# Nanobody variants against a YbjN domain-containing protein

The target is a YbjN domain-containing protein from Aliiroseovarius, and the binder is a 123-residue nanobody.

Target sequence: MKSFLFSGALALSMMGGHAATAQQVKASEPASVLAYFEDLGAPAKLVEDSVGDPSVEVQYYGTSMVVFFYGCRNNTNCNSLQFFAAYTAESEITLEGLNDWNAAQRYGRAYRAEDGRKMLEYDIYTGQDGVSMADFDEVFDIWTEVVESFEDALS

Starting nanobody: QLQLVESGGGLVQAGGSLRLSCTASGFPGTMGWFRQGPGKEREFVASILWRDGSTYYADSVKGRFTISRDNAKNTLYLQMNSLKSEDTAVYYCAARRGSSASYIRDVTRYSYWGKGTRVTVSS

In silico complex, binder last:
Amino acid sequence: MKSFLFSGALALSMMGGHAATAQQVKASEPASVLAYFEDLGAPAKLVEDSVGDPSVEVQYYGTSMVVFFYGCRNNTNCNSLQFFAAYTAESEITLEGLNDWNAAQRYGRAYRAEDGRKMLEYDIYTGQDGVSMADFDEVFDIWTEVVESFEDALS
Amino acid sequence: QLQLVESGGGLVQAGGSLRLSCTASGFPGTMGWFRQGPGKEREFVASILWRDGSTYYADSVKGRFTISRDNAKNTLYLQMNSLKSEDTAVYYCAARRGSSASYIRDVTRYSYWGKGTRVTVSS
């Protein structure tokens, strides 16, 4: 049925790039990262970090976290994301304990900052083509497992 | 931490219905229902992926149970119809932080659990 050939919908659809691209998570499209967490129902907001790059702050029950954007050009067109959480300096974990935890994990990395806080980071590359929502669900699952493992190690 | 509180359990005749509720004190990533019958291990009943609302059921309850959610109230429901004596169990609300369907049935991946609500189905 070509009753809509006139509609010019073809040109509008192609010019729109609109609905088709909404299903990928891309560091080059910070709104796509924000939307992922909003779809989860998590309080989230898109902000700028100290150097003007995009950043998404997320309140995810049990963890307050940030998704930093890296590989940016002029504070845009970023190609990488880093999940980030920070923990108080009051944890009793030693540097050796952190090393043992890092050695036992395939994903994520932890370190002690100069002020004694413990930092947890997990980087992923989305490139220009992005990551499907289903694949990003797996990425986020990995992050939540890393967080739970690290919080257990800190206790 | 995330707190989960179940309600709605009770005694019901075979063929009857009950609706369970579970209120979460914060944002869950994935929520589900598990149950433990007398002398049995805790088993999967149903779960919902919070991001897109996709639902998953154990074969033993498909067509009889319906899981649903109310995002505004952080509340999970389990509508149980056509109840059988073998549905007798303590029903637990559970949550995990993750959002992947890959682990939605895996009891070992749920880190948050309610105290349970008892359902007894009499003949």

The target's site combines an acidic helical stretch, from D137 to E151, with a patch around L40 and the tyrosines Y60 and Y61. Numbering runs sequentially along each chain, following no antibody scheme.

Every structure and outcome here is computed, with nothing measured in a lab. Each variant makes substitutions in the baseline, the best nanobody so far, and is compared with it.

## P to T at position 28, V to S at position 107

What happens when these positions become polar?

Prediction: The variant underperforms in silico. Binder P28 only grazes target L40 and Y60, and binder V107 has no stable target contact. The variant cannot be placed reliably on the target, so contacts offer no explanation.

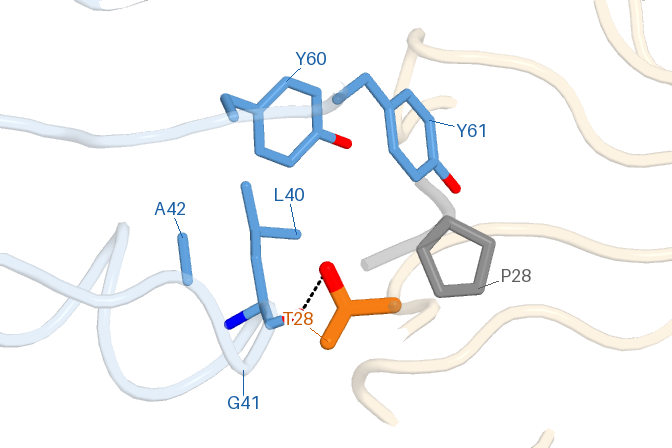
P to T at position 28 (old side chain gray, new orange), with target L40, Y60 and Y61 (blue). Here and below, any dashes link polar atoms that lie close in one sampled model; the text goes by what most predictions agree on, which may be fewer bonds.

## P to T at position 28, S to V at position 99

And if that threonine comes with a valine at 99?

Prediction: This pair outperforms the baseline by far in silico, and both substitutions carry forward. Position 99 trades a hydrogen bond to target Y36 for packing against L40, D137 and F140, keeping its backbone bond to D141. Binder W50 gains packing and a hydrogen bond with target L40, while binder T28 merely brushes target Y61. Nonpolar burial at 99 is a plausible cause, though the pair does not isolate it.

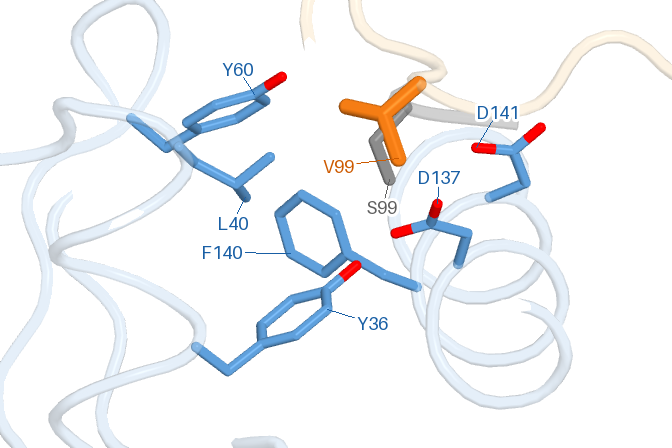
S to V at position 99, with target Y36, L40, D137 and F140.

## W to F at position 50, R to Y at position 97

How do phenylalanine and tyrosine fare here?

Prediction: They underperform heavily in silico. Binder F50 still packs against target L40 but lacks tryptophan's ring NH to bond with its backbone. Binder Y97 adds packing against target Y60 but gives up salt bridges to E148 and E151. Either loss could matter.

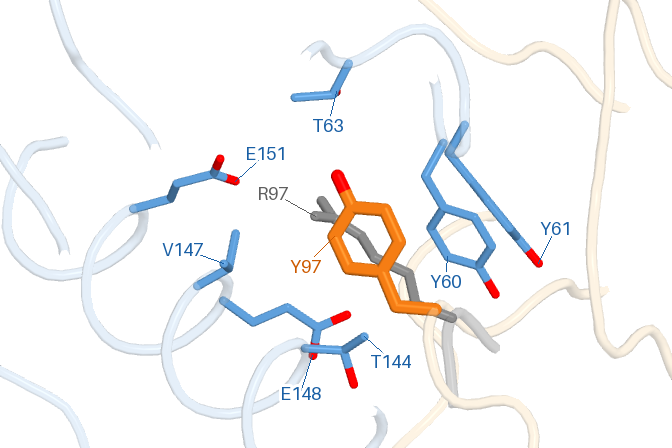
R to Y at position 97, with target Y60, Y61, E148 and E151.

## S to G at position 102, S to M at position 111

What follows from replacing these serines?

Prediction: In silico, the variant underperforms. Binder S102 and S111 hydrogen-bond to target E138 and E148, respectively. Glycine hardly reaches its glutamate and methionine offers only packing, suggesting that these carboxylates prefer a hydroxyl partner.

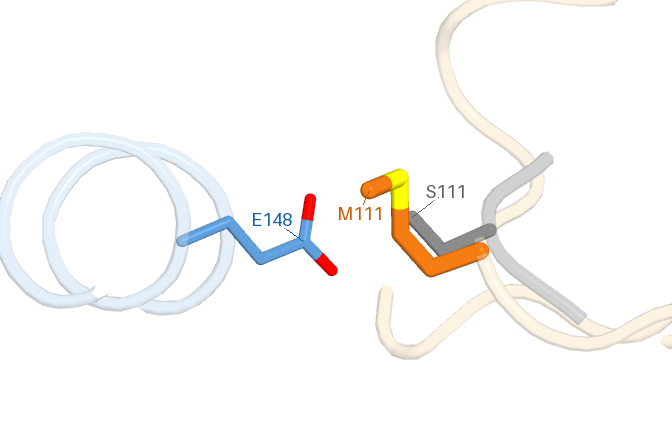
S to M at position 111, with target E148.

## D to Y at position 52, I to L at position 104

Do a new ring and a rearranged branch make a difference?

Prediction: The baseline outperforms this variant in silico. Neither position holds a steady target contact before or after, so the contacts leave the drop unexplained.

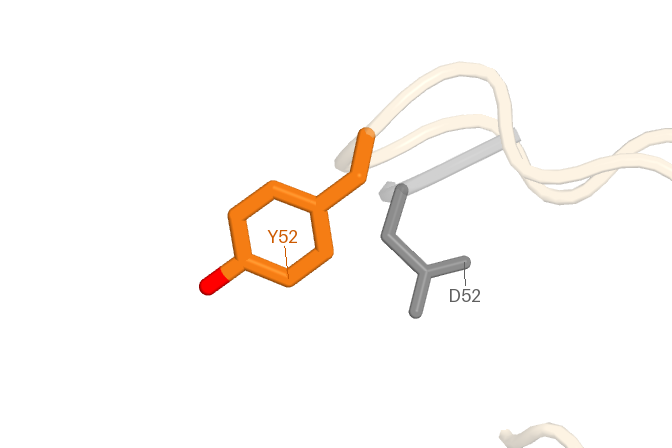
D to Y at position 52, with no target residue near enough to draw.

## R to M at position 97, S to H at position 111

What do methionine and histidine bring?

Prediction: Together they underperform in silico. Binder M97 extends its packing to target Y60 and V147 but loses the salt bridges to E148 and E151. Binder H111 rests against target E148, where serine makes a hydrogen bond. Packing seems a poor trade for polar partners here.

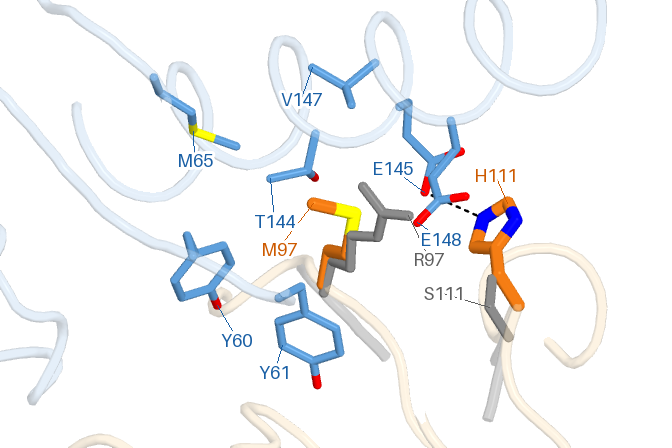
R to M at position 97 and S to H at position 111, with target Y60, V147 and E148.

## V to A at position 99

What does a smaller side chain do at 99?

Prediction: Alanine underperforms valine in silico. It keeps its contacts with target D137 and D141 but no longer reaches L40 or F140. Binder R51 gains a salt bridge to target D39, apparently too little to compensate. This lone substitution supports a role for valine's nonpolar packing.

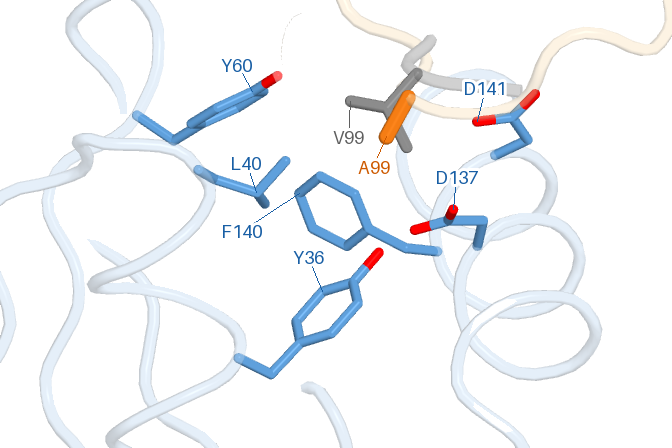
V to A at position 99, with target L40, D137, F140 and D141.

## R to Y at position 97, S to R at position 100

Suppose arginine leaves 97 and appears at 100: what then?

Prediction: The variant underperforms by a wide margin in silico. In the baseline, binder R97 pairs with target E148 and E151, and binder S100 hydrogen-bonds to target E138 and D141. No dependable arrangement emerges for the variant, so its contacts are unknown.

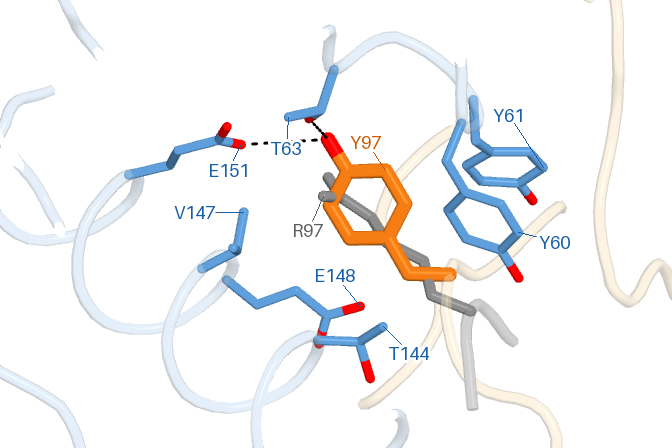
R to Y at position 97, with target Y60, T144, E148 and E151.

## V to L at position 99, R to Y at position 109

How does leucine fare alongside a tyrosine?

Prediction: In silico, this pair underperforms sharply. Binder L99 loses contact with target F140, and binder W50 loses its hydrogen bond to target L40, hinting that leucine's shape fits less well. Position 109 swaps a salt bridge with target E145 for packing. The effects cannot be separated.

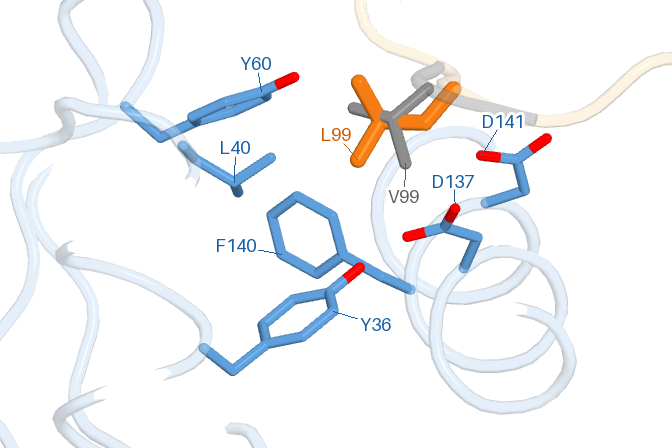
V to L at position 99, with target L40, D137 and F140.

## G to N at position 29

What if this glycine acquires a side chain?

Prediction: Asparagine outperforms glycine in silico and joins the baseline. Binder N29 keeps the backbone hydrogen bond to target Y61 and now also packs against that tyrosine, while binder R97 gains a hydrogen bond to target T63. The benefit may come from adding contact while preserving the backbone interaction.

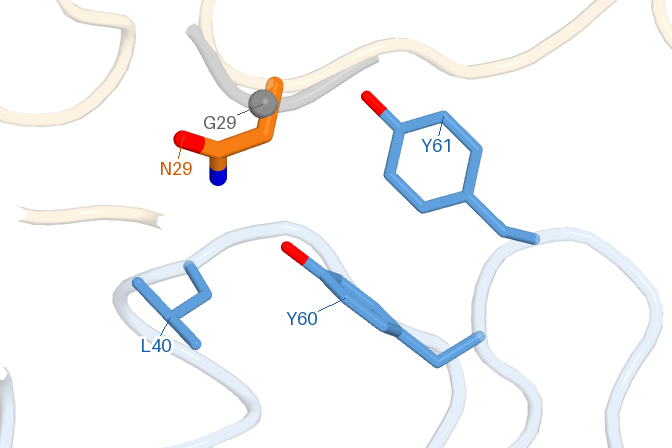
G to N at position 29, with target L40, Y60 and Y61.

## V to A at position 99, alongside N29

How does alanine do on this baseline?

Prediction: It again underperforms in silico. Packing against target L40 and F140 disappears as before, which strengthens the case for valine. Binder N29 gains a hydrogen bond to target Y60, while binder R97 loses its bond to target T63.

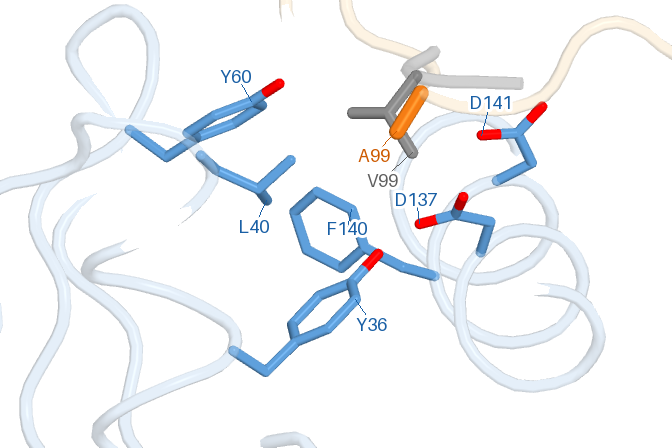
V to A at position 99, with target L40, Y60 and F140.

## F to Y at position 27, R to S at position 109

What comes of placing a hydroxyl at each position?

Prediction: The variant outperforms the baseline in silico and replaces it. Binder Y27 retains the ring's packing against target G41, Y60 and Y61 and adds a hydrogen bond to the L40 backbone. Position 109 lets go of target E145, binder R96 loses its salt bridge to target D141, and binder R97 its bond to target T63. The new bond may outweigh these losses, but neither substitution is tested alone.

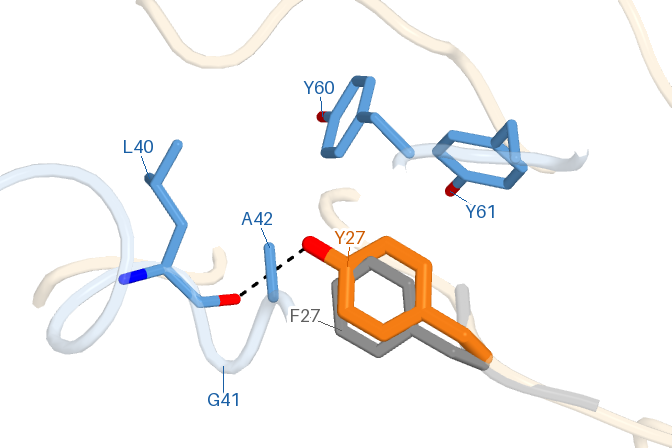
F to Y at position 27, with target L40, G41, Y60 and Y61.

## R to M at position 97

What does methionine do by itself?

Prediction: It greatly underperforms arginine in silico. The backbone bond to target Y60 survives and packing spreads to Y60 and E148, but the salt bridge to E151 is gone. Positive charge therefore appears important, consistent with every earlier replacement at 97.

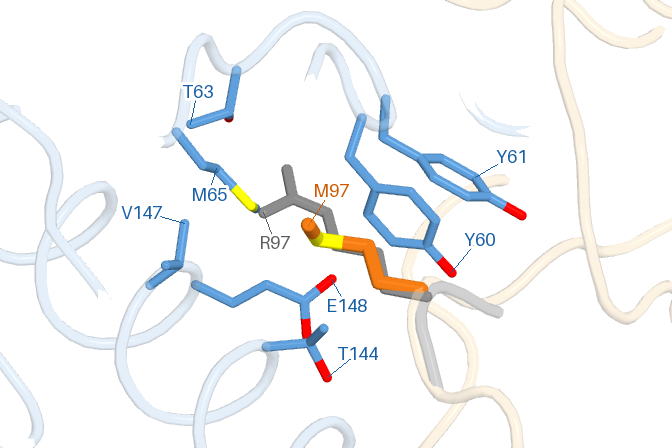
R to M at position 97, with target Y60, Y61, T144 and E148.

## Y to R at position 27, S to A at position 100

How does the site respond to arginine and alanine?

Prediction: The baseline far outperforms this pair in silico. Binder R27 still bonds to the target L40 backbone but loses the ring's packing against Y60 and Y61. Binder A100 cannot make serine's side-chain hydrogen bonds to target E138 and D141. Contacts also shift at binder N29, W50 and R96, so the cause may be shared.

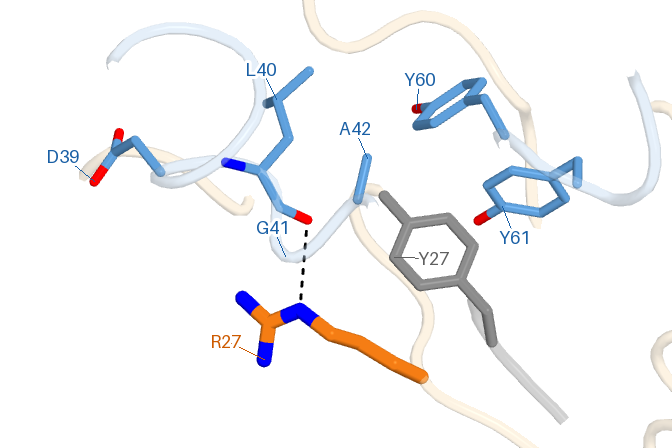
Y to R at position 27, with target L40, G41, Y60 and Y61.

## S to N at position 100

Can one polar side chain stand in for another?

Prediction: Asparagine underperforms severely in silico. It keeps a hydrogen bond to target E138 and the backbone bond to D141, but loses the side-chain bond to D141 and the packing against D137. Binder S102 also loses its bond to target E138. Size and geometry seem to matter along with polarity.

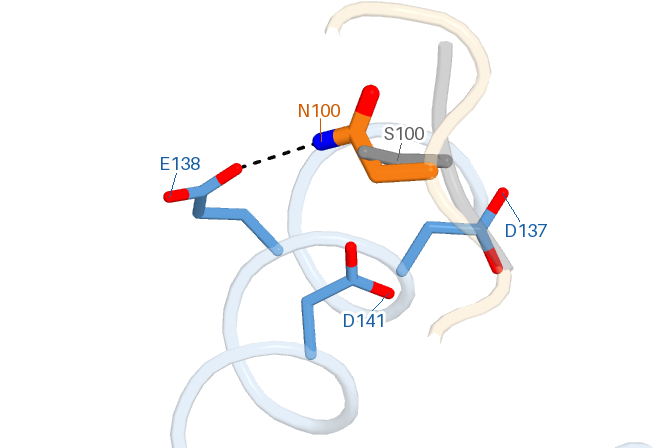
S to N at position 100, with target D137, E138 and D141.

## W to S at position 50, V to P at position 99

What about serine and proline together?

Prediction: They underperform by a large margin in silico. Binder S50 scarcely reaches target L40 and loses tryptophan's bonds to the D39 and L40 backbone. Binder P99, having no backbone NH, drops the hydrogen bond to target D141 and also leaves L40. Either substitution could be responsible.

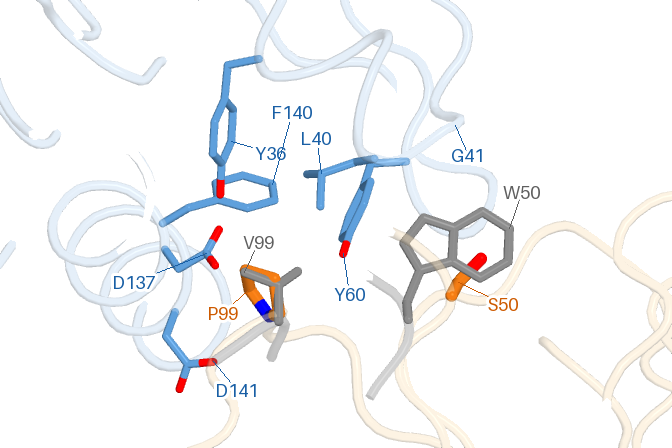
W to S at position 50 and V to P at position 99, with target L40, F140 and D141.

## S to Y at position 100

What if the hydroxyl sits on a ring?

Prediction: In silico, tyrosine drastically underperforms serine. Binder S100 nestles against target D137, E138 and D141, so a ring may be too bulky. The variant yields no trustworthy placement in which to check that idea.

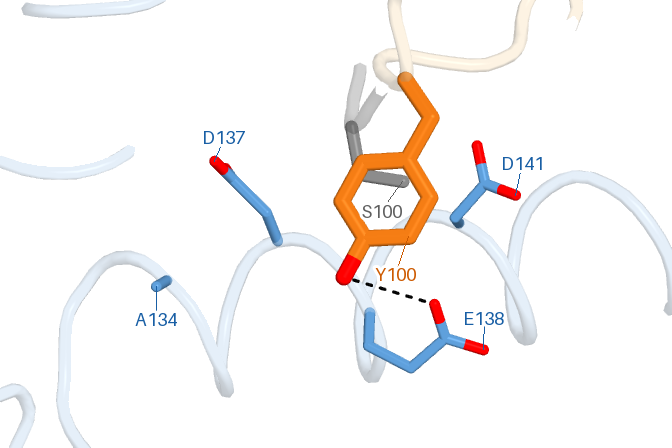
S to Y at position 100, with target A134, D137, E138 and D141.

## What the predictions favor

The best design outperforms the start by far in silico. It carries F to Y at position 27, P to T at position 28, G to N at position 29, S to V at position 99 and R to S at position 109, and its interface is modelled with confidence.

Final nanobody: QLQLVESGGGLVQAGGSLRLSCTASGYTNTMGWFRQGPGKEREFVASILWRDGSTYYADSVKGRFTISRDNAKNTLYLQMNSLKSEDTAVYYCAARRGVSASYIRDVTSYSYWGKGTRVTVSS

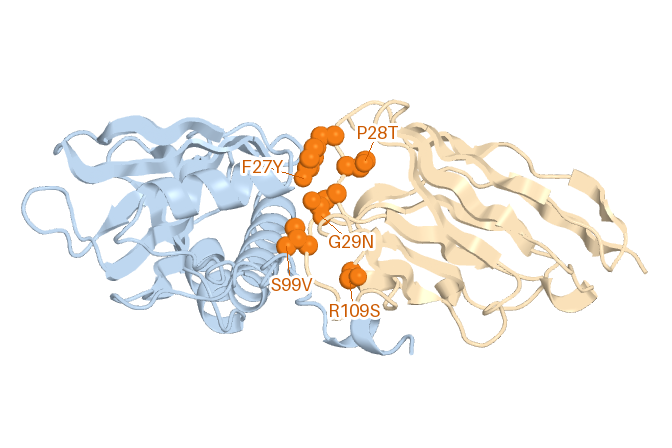
The final complex, with the target pale blue, the binder pale orange and side chains that differ from the start as orange spheres.

Along the target's acidic stretch, the predictions favor a positive binder R97 facing target E151 and a small hydroxyl at binder 100 for target E138 and D141. At binder 99 they favor valine, which reaches target L40 and F140 while keeping its backbone bond to D141. Against target Y61, they prefer binder N29 to glycine.

Paired substitutions give more tentative support to hydrogen-bonding aromatics at binder 27 and 50, near the target L40 backbone, and to serines at binder 102 and 111. The salt bridge from binder 109 appears dispensable. The predictions argue against neutralizing 97, enlarging 100, shrinking 99, or trading the serines' hydrogen bonds for packing alone.